Q: Which surface of the target does this nanobody cover? The target is ketohydroxyglutarate aldolase from Pseudomonadota, possibly just one domain of it.

Target sequence: MNRVNVAVAVAEDARDCIYEVAAACRAVGLDHTATLTSVGVLTGSVEFATLAKLWAIPGVLAVEFERGFQS

Starting nanobody: EVQLLESGGGEVQPGGSLRLSCAASGFTDRVVGSHWYRQAPGKQREWVSTILEDGTTLYASSVKGRFTISRDNAKNTLYLQMSSLRAEDTAVYYCAKKTLGPGGTTVAIYWGQGTLVTVKP

This is the structural model for those sequences.
Amino acid sequence: MNRVNVAVAVAEDARDCIYEVAAACRAVGLDHTATLTSVGVLTGSVEFATLAKLWAIPGVLAVEFERGFQS
Amino acid sequence: EVQLLESGGGEVQPGGSLRLSCAASGFTDRVVGSHWYRQAPGKQREWVSTILEDGTTLYASSVKGRFTISRDNAKNTLYLQMSSLRAEDTAVYYCAKKTLGPGGTTVAIYWGQGTLVTVKP
Repeated sequence: MNRVNVAVAVAEDARDCIYEVAAACRAVGLDHTATLTSVGVLTGSVEFATLAKLWAIPGVLAVEFERGFQS
Repeated sequence: EVQLLESGGGEVQPGGSLRLSCAASGFTDRVVGSHWYRQAPGKQREWVSTILEDGTTLYASSVKGRFTISRDNAKNTLYLQMSSLRAEDTAVYYCAKKTLGPGGTTVAIYWGQGTLVTVKP
């Protein structure tokens, strides 16, 4: 429906636990595509409404998502 | 003004227990997650535990089974019950809260000033 592609940046102090962060993200609805361990990023897609839950996950520094560019 | 104030730190023997508190005030945005972090001298800050808006609790593997996060929403207070303390638990402990602003697009994280826990050998 309103799914968006996301990149979840994992905080430096949580990179040792990146697999736990990934599991928590999947539990709240991340359709997890890849874990980029060298840069600490989880990629995938979520419903737009789930963005708040991803942000709340421990170890998440930022949630970047694809938005339409109109200017 | 948003404030987070930790308390309850101190010196304790190995195997001992402490309860940390984090009093919150001034929050007007939705708090979506409440967290404990710690930082030992010369080390990076490390996530310890989280309680989500719906009450779900999460723990780092290094503290699972020994620490319990909880909250009292009526008092706007976050707790960390620490037991079976070890020397490696010595650190400054910080509470943090993540918020989501109106419209769901403005995000922020707020930090307390820290409380020192020392586990003496």

A: It covers a helix bearing the target's Ala52, Trp55 and Ala56, and the following loop with Ile57, Pro58 and Val60. CDR3 lies against Trp55, while CDR2 and the framework meet Pro58. Numbering is sequential along each chain and follows no antibody scheme. All structures and outcomes here are computed, not measured.

Q: Call the best design so far the parent sequence. What does Ala108Trp in the nanobody do?

A: It is predicted to bind worse. Ala108 in CDR3 only grazes the target's Trp55, and with tryptophan there the nanobody cannot be placed reliably. The large ring may lack room.

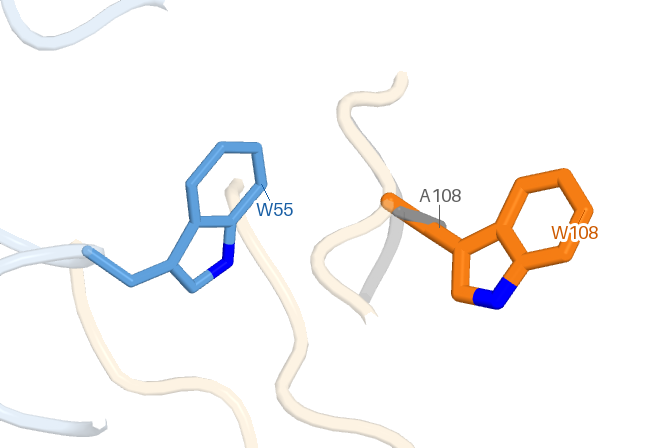
Ala108Trp, overlaid on the earlier pose near Trp55, with the old side chain gray, the new one orange and the target blue. The close-ups each come from a single predicted structure, whose polar contacts are dashed; only those that persist from model to model count as bonds in the text.

Q: What about Leu52Phe + Val107Ala?

A: This mutant comes out ahead in the prediction and becomes the parent sequence. In CDR2, Leu52 rests on the target's Ala56, whereas phenylalanine also reaches Val28, Lys53 and Ile57, a largely nonpolar patch suited to an aromatic ring. In CDR3, Ala107 keeps valine's contact with target Trp55. The binder's His35 replaces its Thr50 against Pro58, and its Thr56 gains a hydrogen bond to Lys53. The ring is a plausible cause, but the mutations are not separated here.

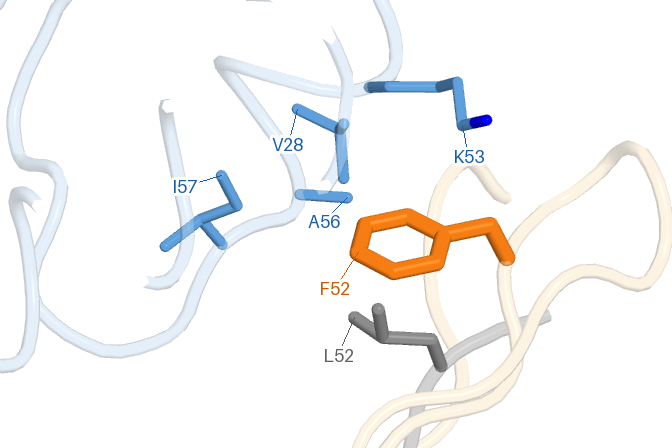
Leu52Phe with target Val28, Lys53, Ala56 and Ile57.

Q: How does Phe52Leu + Lys98Ser fare?

A: It is far inferior by the score. In the parent sequence, Phe52 covers the nonpolar patch, and Lys98 in CDR3 hydrogen bonds to the target backbone at Trp55 and Val60. Shorter side chains could sacrifice both, though the mutant has no dependable pose to show it.

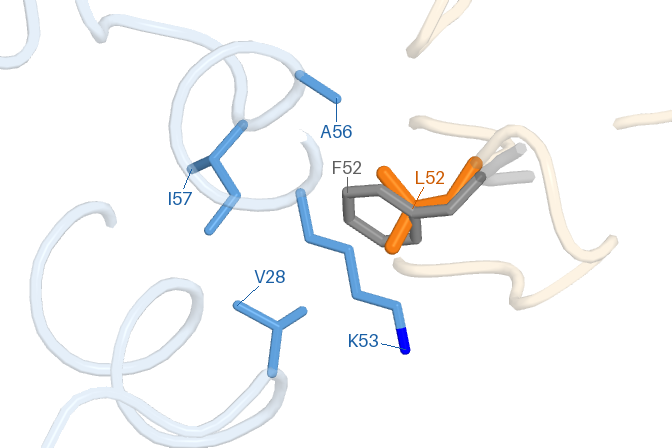
Phe52Leu with target Val28, Lys53, Ala56 and Ile57.

Q: And Thr106Ser?

A: The predicted effect is positive, and the mutation is carried forward. Thr106 in CDR3 makes no lasting contact with the target, while serine, a methyl group smaller, just brushes its Trp55. So faint a contact does not explain the gain.

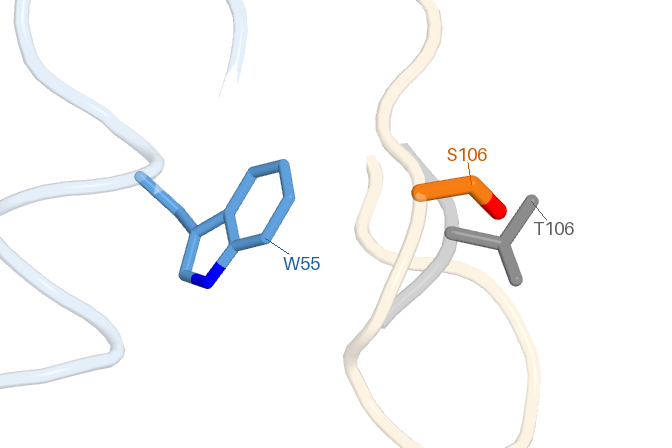
Thr106Ser beside target Trp55.

Q: What happens with His35Asp?

A: It is predicted to be strongly deleterious. His35 in CDR1 lies against the target's Pro58, whereas aspartate only skims Ala56. The binder's Leu58 also leaves target Ala24, although its Thr99 gains a backbone hydrogen bond to Trp55. A charge beside this nonpolar surface probably pays for shedding water and gets little back.

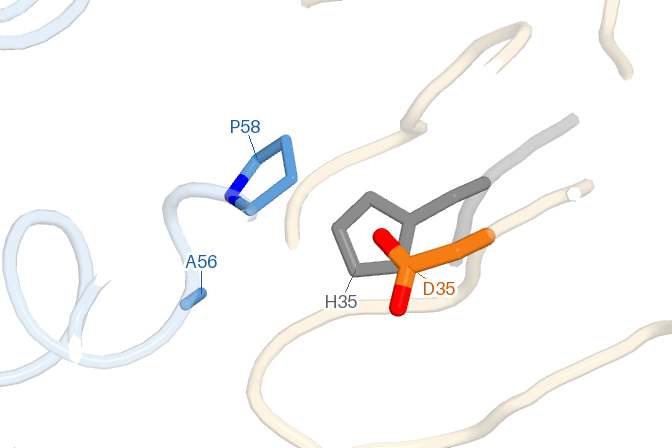
His35Asp with target Ala56 and Pro58.

Q: How about Phe52Leu + Ser106Thr?

A: That mutant comes out far behind in the prediction. Leucine keeps only target Ala56 from the ring's patch, and Thr106 loses the light touch on Trp55. The binder's Thr56 and Leu58 let go of Lys53 and Ala24, while its Thr50 meets Pro58 and its Thr99 bonds to Trp55. Ser106Thr undoes an earlier gain, so the missing ring probably accounts for only part of the drop.

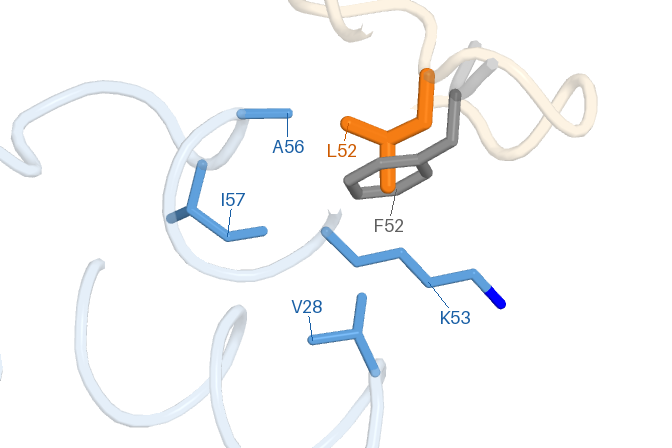
Phe52Leu beside target Val28, Lys53, Ala56 and Ile57.

Q: And Phe52Leu + Ile109Thr?

A: It is predicted to bind much worse. Leucine again reaches only target Ala56, and the binder's Thr56 and Leu58 again lose their partners as Thr99 gains its backbone bond. In CDR3, Thr109 grazes target Trp55, where isoleucine has no stable contact. Its share is unknown, but the recurring pattern suggests that Phe52 helps hold CDR2 against the target.

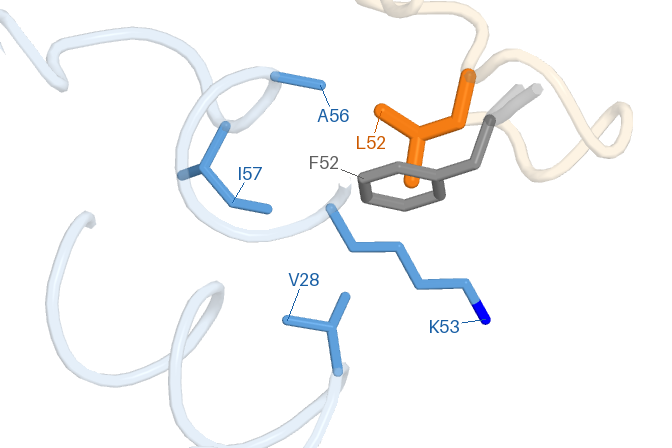
Phe52Leu, shown with target Val28, Lys53, Ala56 and Ile57.

Q: What does Val32Ile + Ala107Ile do?

A: Its predicted effect is negative. Val32 in CDR1 contacts the target's Ala56, and isoleucine adds Trp55, which position 107 touches before and after. However, the binder's Lys98 and Leu100 stop packing against that tryptophan. The added bulk may displace these neighbours, though either mutation could be responsible.

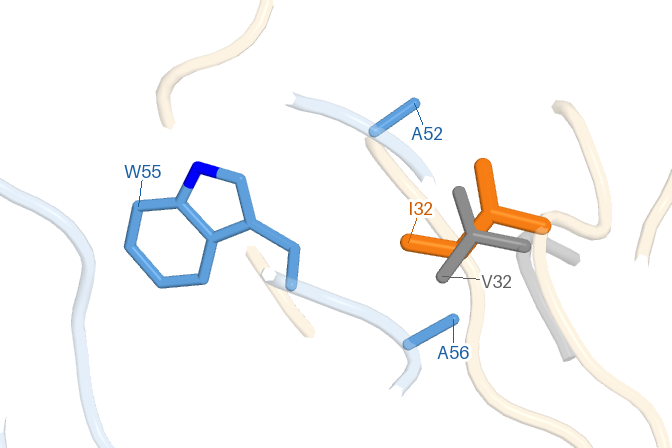
Val32Ile with target Ala52, Trp55 and Ala56.

Q: What is the prediction for Leu100Thr?

A: The mutant is far inferior by the score. Leu100 in CDR3 sits against the target's Trp55, and threonine hardly reaches it. A shorter, more polar side chain presumably covers the broad indole ring poorly.

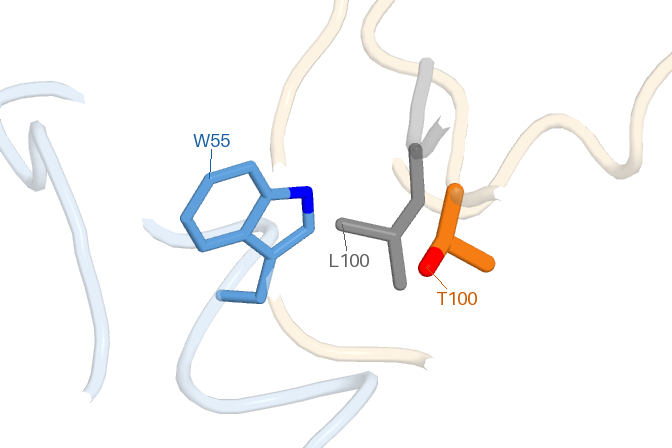
Leu100Thr beside target Trp55.

Q: How does Phe52Thr + Asp54Ser compare?

A: It falls well behind the parent sequence in the prediction. These CDR2 mutations remove both the ring on the nonpolar patch and the charge with which Asp54 forms a salt bridge to the target's Lys53. No reliable complex emerges, and the two losses cannot be weighed separately.

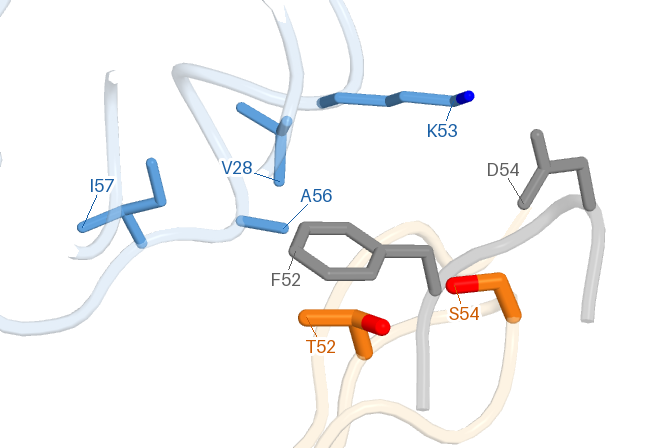
Phe52Thr + Asp54Ser with target Val28, Lys53, Ala56 and Ile57.

Q: And Asp54Arg + Gly104Ser?

A: The pair is predicted to be highly deleterious. Arginine puts a positive charge where Asp54 pairs with the target's positive Lys53, so repulsion is plausible. But Gly104 in CDR3, which lightly touches target Trp55, may allow a backbone shape that serine disfavors. The mutant's placement is too uncertain to confirm either idea.

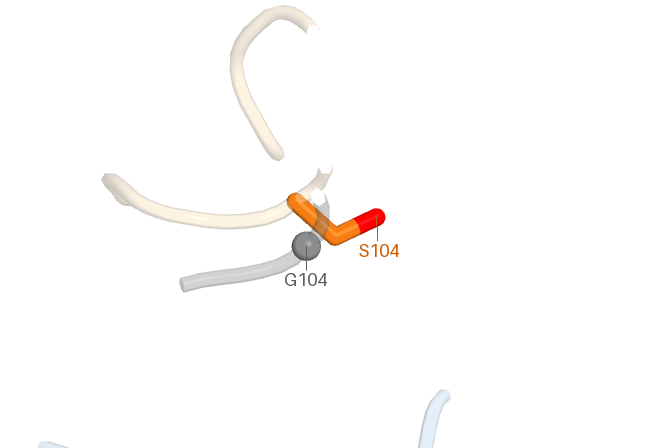
Gly104Ser, overlaid on the earlier pose, with no target residue near enough to draw.

Q: What about Thr50Asn?

A: The predicted effect is strongly negative. Thr50 in CDR2 brushes the target's Pro58, and asparagine brushes Ala56 as well. The larger changes lie nearby: the binder's Phe52 loses Val28, its Thr56 loses Lys53 and its Leu58 loses Ala24. Its His35 and Thr99 gain hydrogen bonds to target Ala56 and Trp55, apparently without compensating. Asparagine may alter how CDR2 is seated.

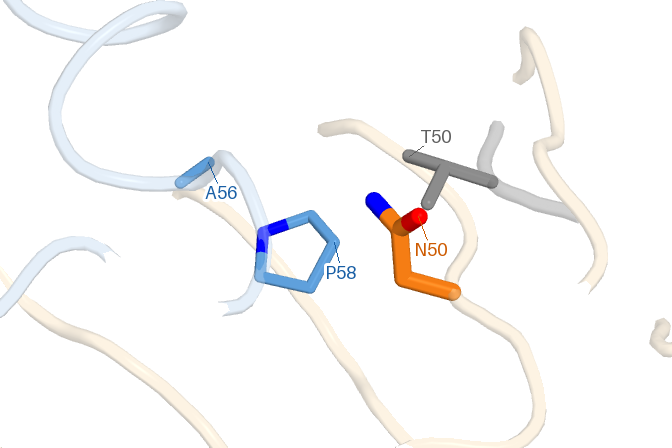
Thr50Asn with target Ala56 and Pro58.

Q: What comes of Lys98Phe + Ala107Phe?

A: This mutant is predicted to bind far worse. Both original CDR3 residues lie against the target's Trp55, and Lys98 also donates hydrogen bonds to the target backbone, which a phenylalanine side chain cannot do. Crowding is possible too, but there is no trustworthy pose to inspect.

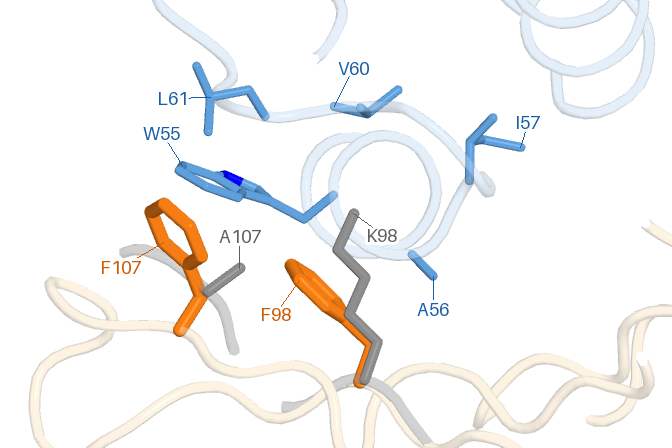
Lys98Phe + Ala107Phe, overlaid on the earlier pose, with target Trp55, Ala56, Ile57, Val60 and Leu61.

Q: And Lys98Phe alone?

A: It too is far inferior by the score. The nanobody again lacks a reliable placement, so this mutation suffices for a large loss. Lysine lays its carbon chain against target Trp55 and Ala56 while offering its amine to backbone carbonyls. Neither phenylalanine nor the earlier serine can reproduce that combination, which may be what the position needs.

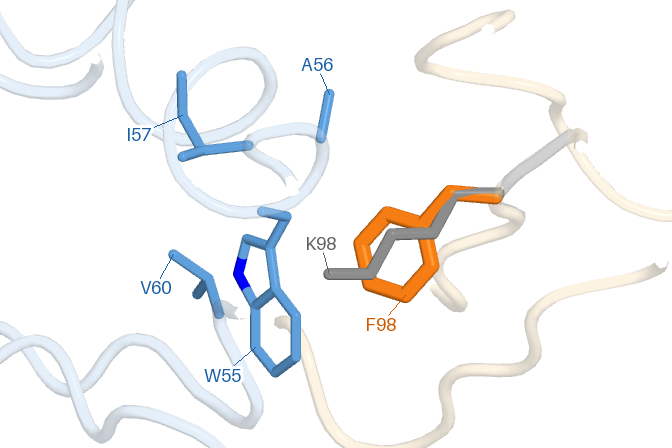
Lys98Phe, overlaid on the earlier pose, with target Trp55, Ala56, Ile57 and Val60.

Q: How does Thr56Asp fare?

A: It is predicted to be beneficial and joins the parent sequence. The hydrogen bond from this CDR2 position to the target's Lys53 becomes a salt bridge, alongside that from the binder's Asp54. The added attraction seems to outweigh the packing lost between binder His35 and target Pro58, and between binder Lys98 and target Ala56.

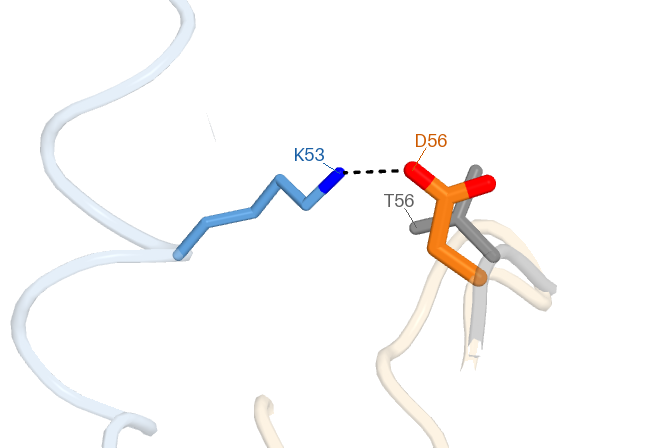
Thr56Asp beside target Lys53.

Q: What does Arg30Ala do?

A: It comes out behind in the prediction. Arg30 in CDR1 only skims the target's Ala52, and alanine makes no persistent contact. That small difference does not clearly explain the result.

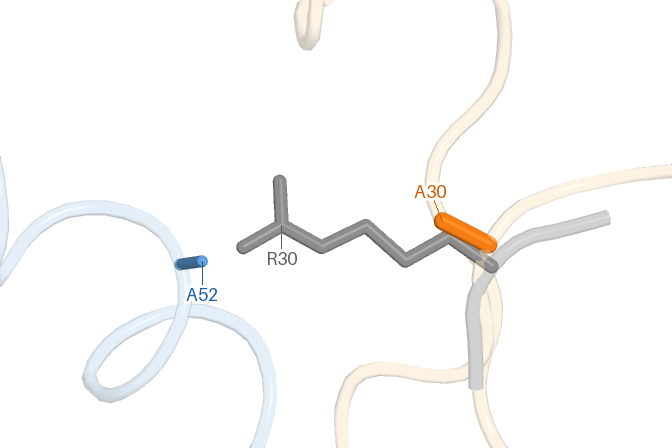
Arg30Ala near target Ala52.

Q: Which design is best overall?

A: The one carrying Leu52Phe + Thr56Asp + Thr106Ser + Val107Ala. It is predicted to bind far better than the starting nanobody, with moderate confidence in the modelled interface.

Final sequence: EVQLLESGGGEVQPGGSLRLSCAASGFTDRVVGSHWYRQAPGKQREWVSTIFEDGDTLYASSVKGRFTISRDNAKNTLYLQMSSLRAEDTAVYYCAKKTLGPGGTSAAIYWGQGTLVTVKP

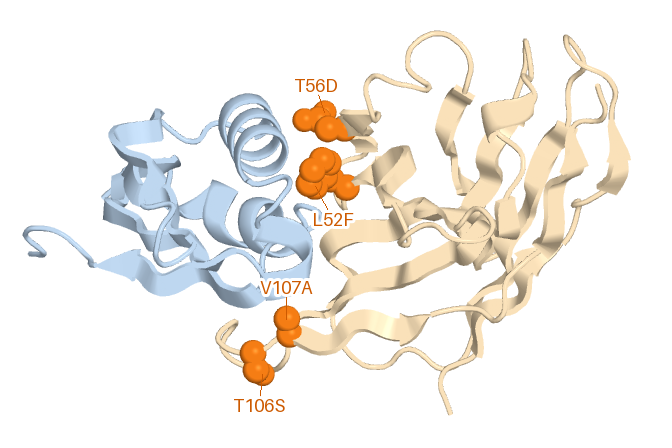
The whole final complex, with the target pale blue, the binder pale orange and side chains that differ from the start as orange spheres.

Q: So what does this target want from a binder?

A: In CDR2, the predictions favor an aromatic ring at position 52, spanning the target's Val28, Lys53, Ala56 and Ile57, with acidic side chains at 54 and 56 to pair with Lys53. In CDR3, they favor lysine at 98 to reach the target backbone at Trp55 and Val60, and leucine at 100 against the Trp55 ring. Serine is preferred to threonine at 106, and alanine fits at 107, although its own contribution is never isolated. The binder's Val32, Trp47 and Leu58 complete the nonpolar contact, on target Ala56, Pro58 and Ala24 respectively.

The predictions disfavor added bulk around target Trp55, and, in the binder, aspartate at 35, asparagine at 50, alanine at 30 and threonine at 100. Every mutant that gives up Phe52, Asp54 or Lys98 falls far behind, though only Lys98 is replaced on its own. Negative charge appears to help where it meets the target's Lys53 and to hurt beside its nonpolar Pro58.